# Reshaping a nanobody against a 2Fe-2S ferredoxin-type protein

The target was a 2Fe-2S ferredoxin-type domain-containing protein from Pseudomonadota.

Target sequence: MPPLNIVTFEHNGQTIAVEPGTRLIAAARQAGIFITSDCGGAGECGKCFVTIRDAEAPTPLDLRHVPPDRLVDGARLSCQYIVRRDCSVYIPPGKRRLNRFD

Starting nanobody, numbered sequentially rather than by an antibody scheme: QVQLVESGGGLVQAGGSLKVSCAASGRTSSTYLMAWFRQAPGKEREFVSGISHSGFAIYADSVKGRFTISRDNTKNTVSLQMDSLKPEDTAVYYCAAISRSGVYVNNYRNVAYWGQGTQVTVSS

Computed backbone of the complex, before any changes:
């Protein structure tokens, strides 16, 4: 049984236990945080990127859809980012959708 | 079955330091998140600090900078070093284990296993 990770959401200090292999957008949903996404997690719309401390290297979809200046700051597509270790994530207000879909 | 046993509580003067420890036994694995909660008389248990198996630590705002959580996975122990203690830190301190994913670490309702607690009293 793999160790649980801690994912911390910097905007509100919420912290959840996450099973390794969980997509970051799904971890956020488990914490009640609904990150903007138009493509249902396919990585094609480019709307779901968030800033991750010490982020893993960008994927080809990150390179295609995330602005280059944001990639340098650790922005990654949350729908494609797999949680493999403890991490802290900043989700700006404009990326957190209206939460009416709870 | 998991058993958690706290130790190291006691009486200390304000401004002093104390270290509490938690020994885990039974089916405790390195996969659990470990935490400290505390409960003052008449209050609900409140989150103090948590730590992943890899040593990633989180703290309640009220203790940041004063408390340090650590774990030793070879001894199955979790410790909380408490410095600059205040009378407001007086409480029973509980070791906690969180075994489920998808839950808030700092919500006591999500704790799977509790210790019996150790009293910490900070005098003026």
């Amino acid at each position: 049984m793999p160790p649980l990770n801690i994912v911390t959401f910097e905007h509100n200090g919420q912290t959840i236990a996450v099973e390794p292999g969980t997509r970051l957008i799904a971890a956020a949903r488990q914490a009640g945080i609904f990150i903007t996404s138009d493509c249902g997690g396919a990585g094609e719309c480019g709307k779901c990127f968030v800033t991750i401390r010490d982020a893993e290297a960008p994927t080809p979809l990150d390179l295609r859809h995330v602005p280059p200046d944001r990639l340098v700051d650790g922005a990654r597509l949350s729908c494609q980012y797999i949680v493999r270790r403890d991490c802290s994530v900043y989700i700006p207000p404009g990326k957190r959708r209206l939460n009416r879909f709870d | 079955q998991v058993q958690l046993v706290e130790s190291g509580g006691g009486l200390v003067q304000a401004g002093g330091s104390l270290k509490v420890s938690c020994a885990a036994s039974g089916r405790t694995s390195s996969t659990y998140l470990m935490a400290w909660f505390r409960q003052a008389p008449g209050k609900e248990r409140e989150f103090v600090s948590g730590i992943s198996h890899s040593g990633f630590a989180i703290y309640a705002d009220s203790v940041k900078g004063r408390f340090t959580i650590s774990r030793d996975n070879t001894k199955n122990t979790v410790s909380l070093q408490m410095d600059s203690l205040k009378p407001e830190d007086t409480a029973v301190y509980y070791c906690a284990a969180i075994s489920r994913s998808g839950v808030y670490v700092n919500n006591y309702r999500n704790v799977a296993y509790w210790g019996q607690g150790t009293q910490v009293t900070v005098s003026s």

Every structure and binding effect described here was predicted by computation, not measured.

## CDR2 and CDR3 along the target's strands

The first mutant carried I58->N in CDR2, where the isoleucine lay against T15 on a target strand. Predicted binding came out far weaker than for the starting design. The mutant could not be placed reliably on the target. Asparagine is similar in size but polar, which suggests that this site needed a nonpolar side chain.

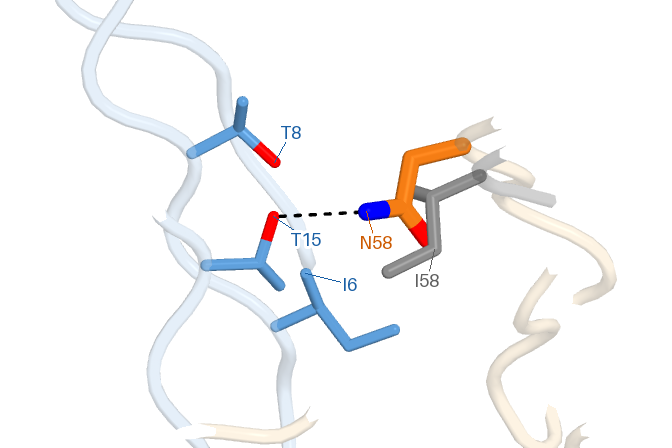
I58->N near target I6, T8 and T15, with the old side chain in gray, the new one in orange and target residues in blue. The close-ups each come from a single predicted structure, whose polar contacts are dashed; the discussion ignores those that don't recur across predictions.

The next mutant combined F56->E + S101->W. In CDR2, F56 rested on target I6 and D86, while S101 in CDR3 met target V18 and E19. The pair was a large loss for predicted binding and gave no dependable model of the complex. Glutamate would replace an aromatic surface with a negative charge beside D86, and tryptophan might crowd the serine's site. Either could have been responsible.

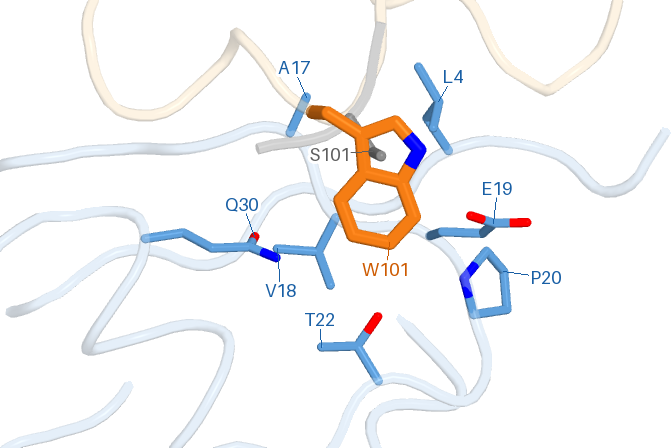
S101->W overlaid on the earlier design's pose, near target V18, E19 and Q30.

G102->I added a side chain to a CDR3 glycine whose backbone was hydrogen-bonded to that of target A17. The substitution greatly weakened predicted binding and left the binding mode uncertain. Isoleucine branches close to the backbone and may have disturbed this pairing, though no contacts were available to confirm that.

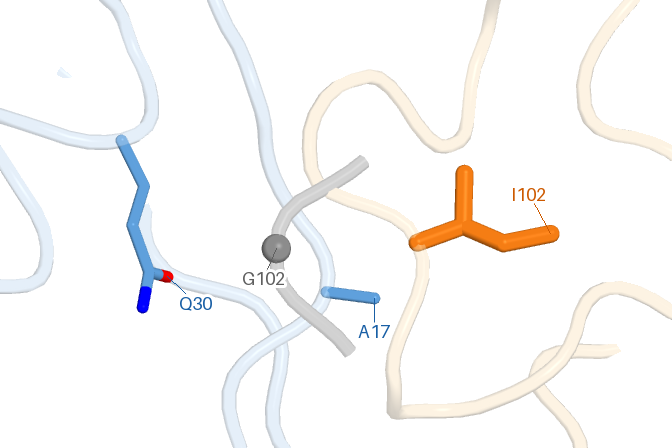
G102->I overlaid on the earlier design's pose, near target A17 and Q30.

R100->S + S101->D changed neighboring CDR3 residues. R100 only grazed target L4 and A17, and S101 lay against V18 and E19. The prediction pointed to a large loss of affinity, again without a trustworthy complex. Removing a positive charge and adding a negative one near target E19 may have caused repulsion, but the substitutions were not tested separately. The starting design remained the best so far.

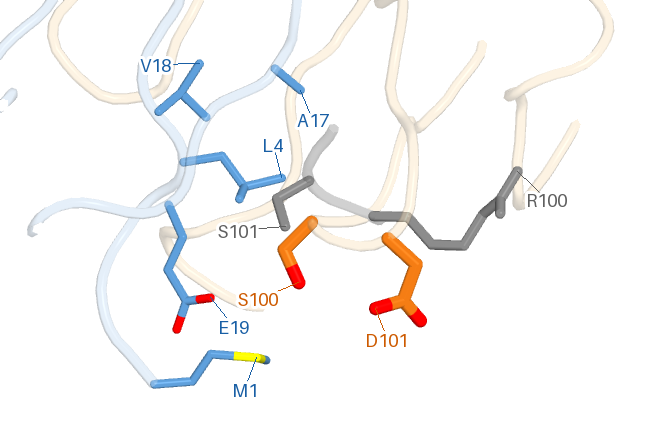
R100->S + S101->D overlaid on the earlier design's pose, near target L4, A17, V18 and E19.

## CDR3 between strand and helix

Y104->L replaced a CDR3 tyrosine that contacted target Q14 and I16 on a strand and A31 on a helix, with hydrogen bonds to Q14 and the A31 backbone. The change was predicted to stabilize binding, and this mutant became the best design so far. Leucine kept those neighbors without the hydrogen bonds. Elsewhere, binder F56 reached target C87 and binder N106 bonded to the T15 backbone, while binder V105 lost touch with I16. A compact hydrophobic group apparently suited this site better, perhaps because tyrosine's bonds did little more than replace bonds to water.

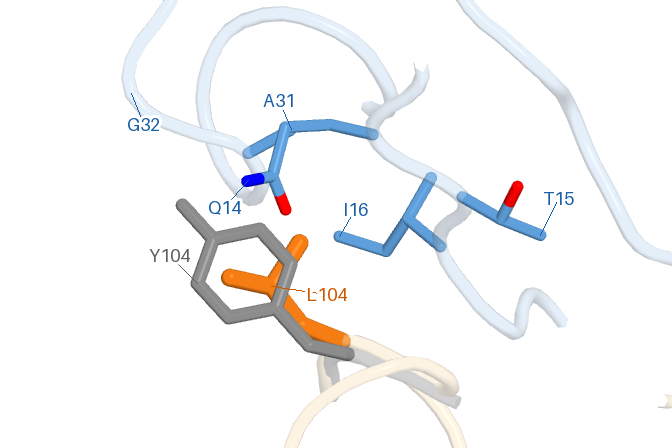
Y104->L among target Q14, I16 and A31.

S99->I altered a CDR3 serine that only brushed target L4. Predicted binding came out about equal to that of the best design so far, and the substitution was not kept. Isoleucine also made only marginal contact with L4, so its extra surface probably went unused. Binder I58 gained contact with target I6 and binder N106 with Q14, but binder T31 lost its backbone hydrogen bond to L4.

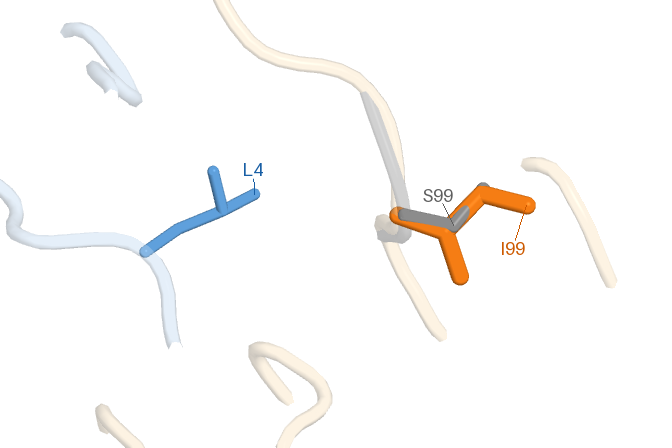
S99->I beside target L4.

L104->N put an amide in place of the leucine nestled against target Q14, I16 and A31. This was a loss for predicted binding, so leucine stayed. Asparagine merely skimmed Q14, T15 and I16 and no longer reached A31, although binder I58 picked up target I6. Together with the tyrosine result, this suggested that nonpolar packing mattered more at position 104 than the ability to form hydrogen bonds.

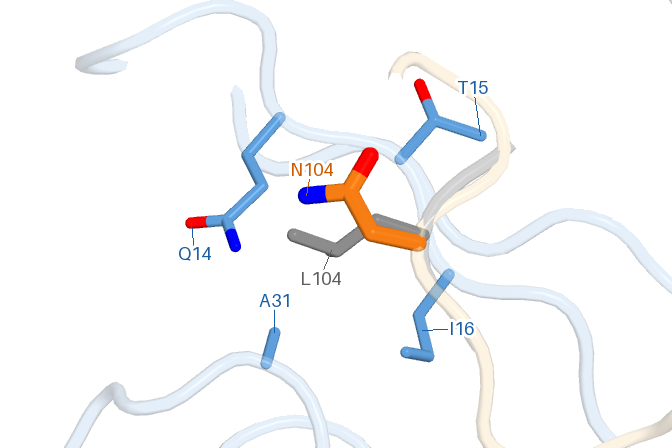
L104->N near target Q14, T15, I16 and A31.

G102->M placed a long, flexible side chain on the glycine that paired with the backbone of target A17. It sharply weakened predicted binding and was dropped. No credible arrangement of the complex emerged, so contacts could not explain the result. This version of the binder may have relied on glycine's conformational freedom.

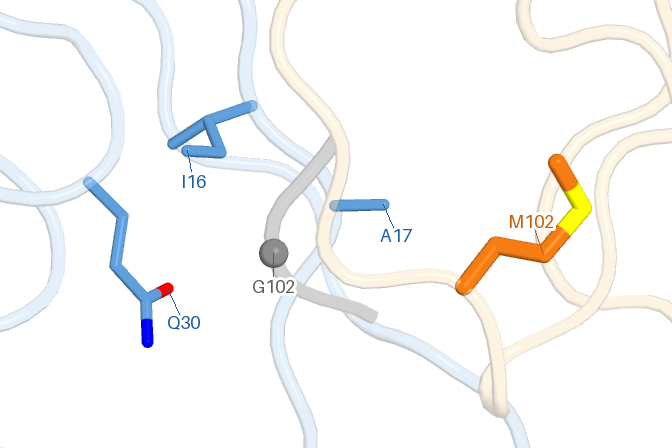
G102->M overlaid on the earlier design's pose, near target I16, A17 and Q30.

## CDR1 and CDR2 around target I6

In L33->F + S52->T, the CDR1 leucine had contacted target L4, I6 and A17, and the CDR2 serine had touched I6 and hydrogen-bonded to D86. Predicted affinity was essentially unchanged, and neither substitution was retained. Phenylalanine held only I6. Threonine kept the serine's interactions and fitted more closely against D86, while binder I58 gained I6. Gains and losses may have canceled, but their separate effects were unknown.

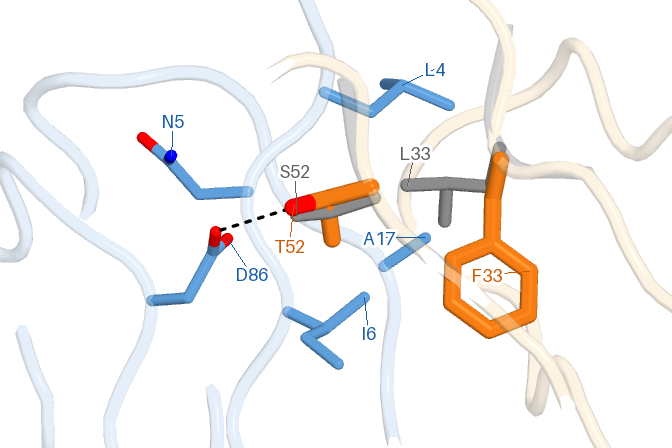
L33->F + S52->T near target L4, I6, A17 and D86.

L33->I swapped the same leucine, seated against target L4, I6 and A17, for its isomer. The model judged this stabilizing for binding, making it the best design so far, with I33 and L104 carried forward. Isoleucine touched the same residues, and binder N106 lost its bond to the T15 backbone, so the contacts did not explain the gain. Different branching may have fitted this hydrophobic patch more snugly.

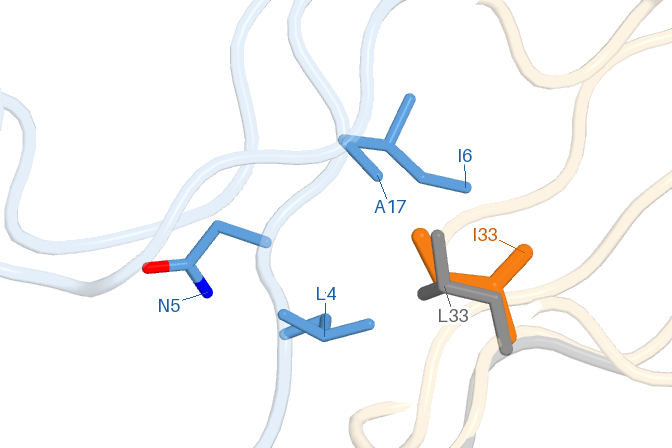
L33->I against target L4, I6 and A17.

## The backbone pairing at A17 and the CDR2 flank

S101->T + G102->N changed both the serine beside target V18 and E19 and the glycine paired with A17. Predicted binding came out weaker than for the best design so far, and the pair was discarded. Threonine touched E19 and bonded to its backbone but lost V18. Asparagine preserved the A17 pairing and reached Q30 on the target helix, and binder N106 regained its T15 bond. The added polar contacts may not have repaid the cost of shedding water or losing V18.

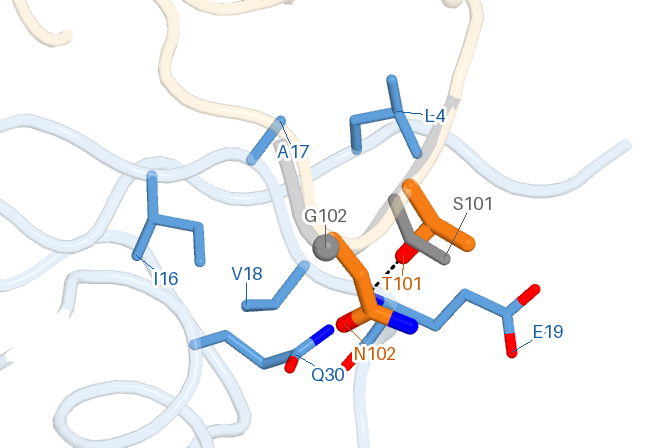
S101->T + G102->N near target A17, V18, E19 and Q30.

I51->L + G102->N combined the same replacement of the A17-paired glycine with a change to a CDR2 isoleucine that only grazed target I6. This too was a loss for predicted binding and was set aside. Leucine made no consistent target contact, asparagine kept just the A17 pairing, and binder N106 again bonded to T15. Suspicion fell on N102, which both mutants shared, though it was never tested alone.

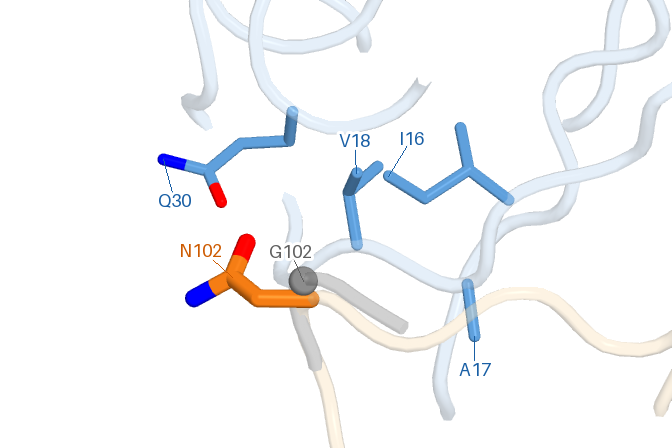
G102->N near target I16, A17, V18 and Q30.

S52->R replaced the small CDR2 residue that touched target I6 and hydrogen-bonded to D86. It greatly weakened predicted binding, and serine stayed. The complex could not be modeled with confidence. Although arginine can form a salt bridge with aspartate, it was probably too long for a site that serine already spanned.

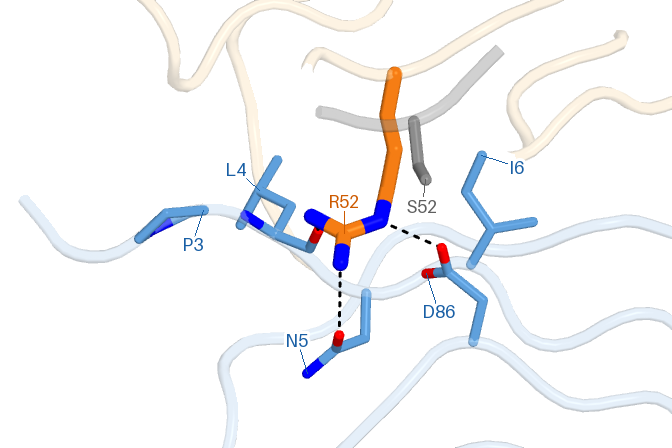
S52->R near target L4, I6 and D86.

S101->N changed the serine against target V18 and E19, this time on its own. The prediction indicated a large drop in affinity, and the mutant was rejected. Asparagine retained only V18. Binder L104 gained contact with target I6 and T15, including a backbone bond to T15. Meanwhile, binder V103 and T31 lost their backbone bonds to A17 and L4, and binder F56 lost C87. The larger side chain seemed to have shifted CDR3 along the target strand, disturbing the wider interface.

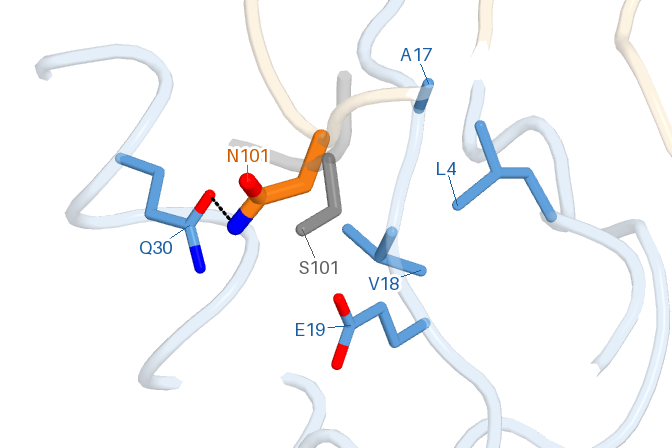
S101->N near target A17, V18 and E19.

## The hydrophobic strand surface and nearby helix

I33->Y introduced an aromatic ring where the CDR1 isoleucine contacted target L4, I6 and A17. The change was predicted to be strongly destabilizing for binding, so isoleucine remained. Tyrosine touched only I6, and both the T31 backbone bond to target L4 and the F56 contact with target C87 disappeared. Phenylalanine had lost the same neighbors at position 33 without an overall penalty, albeit alongside S52->T. Tyrosine's hydroxyl may therefore have added bulk or polarity that this patch could not accommodate.

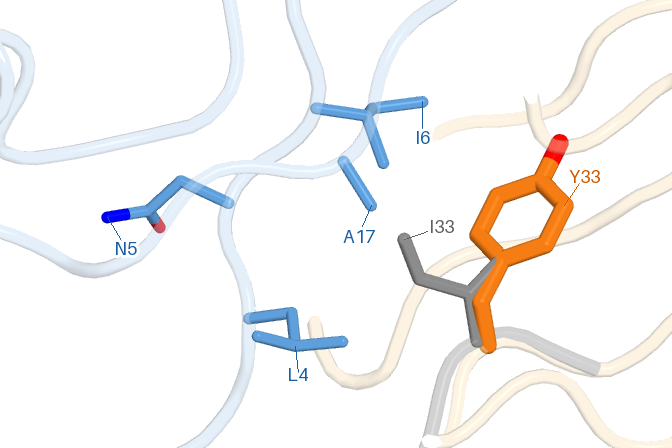
I33->Y near target L4, I6 and A17.

I58->V + G102->M shortened the CDR2 isoleucine beside target T15 and returned methionine to the position paired with A17. Predicted binding came out stronger, and the mutant became the best design so far. Valine lay against target I6 and T8 instead of T15. Methionine preserved the A17 pairing, contacted helix residues A26 and Q30, and hydrogen-bonded to Q30 through its backbone. Binder N106 also recovered its T15 bond.

Extending the interface onto the helix plausibly helped, but neither substitution could be credited alone. G102->M had fared badly in a binder with L33 and I58, so its effect apparently depended on I33, V58 or both.

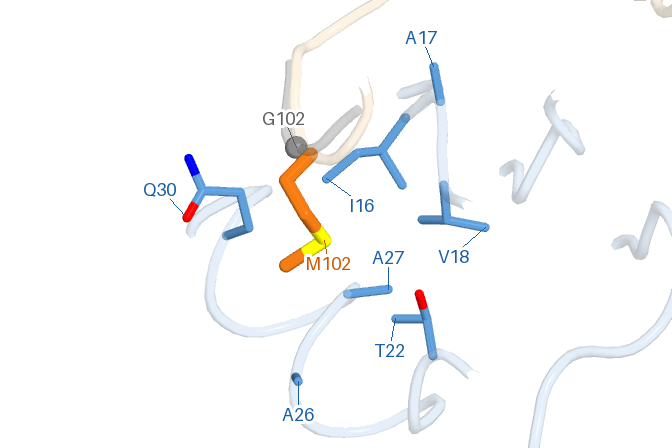
G102->M near target A17, A26 and Q30.

S52->R was then tried in this new background, again replacing the serine that met target I6 and D86. It was a large loss for predicted binding and was not kept. Once more, no reliable complex emerged, supporting the idea that the site had too little room for arginine.

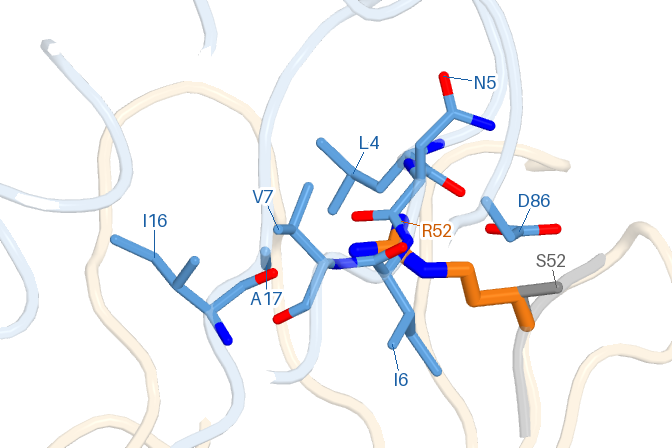
S52->R overlaid on the earlier design's pose, near target L4, I6 and D86.

## What this target wants from a binder

The best design overall carried L33->I + I58->V + G102->M + Y104->L. It had a confidently modeled interface and was predicted to bind far better than the starting nanobody.

Final sequence: QVQLVESGGGLVQAGGSLKVSCAASGRTSSTYIMAWFRQAPGKEREFVSGISHSGFAVYADSVKGRFTISRDNTKNTVSLQMDSLKPEDTAVYYCAAISRSMVLVNNYRNVAYWGQGTQVTVSS

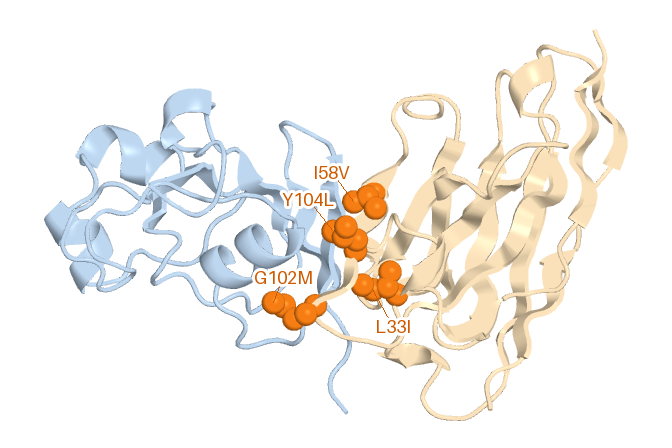
The final complex, with the target in pale blue, the binder in pale orange and side chains that differ from the start as orange spheres.

The predictions favored a CDR3 running along the target strand, with backbone hydrogen bonds from binder positions 102 and 103 to A17 and from 105 to T15. Beside this pairing, they preferred a small serine at 101 and a hydrophobic leucine at 104, facing target Q14 and A31. Methionine at 102 could reach the helix, but was favored only in the design that also had I33 and V58.

Around target I6, the predictions favored nonpolar side chains of suitable shape: isoleucine at binder position 33, valine at 58 in combination with M102, and the original phenylalanine at 56. The best design also kept S52 and S54 bonded to target D86, T31 paired with the L4 backbone, and H53 against P3.

The models argued against asparagine at binder positions 58, 101 and 104, tyrosine at 33, arginine at 52 and, in the starting background, isoleucine at 102. Acidic residues near target D86 or E19 were also suspect, though tested only alongside other substitutions. Overall, the predictions favored close hydrophobic fit and intact backbone pairing over additional polar side chains.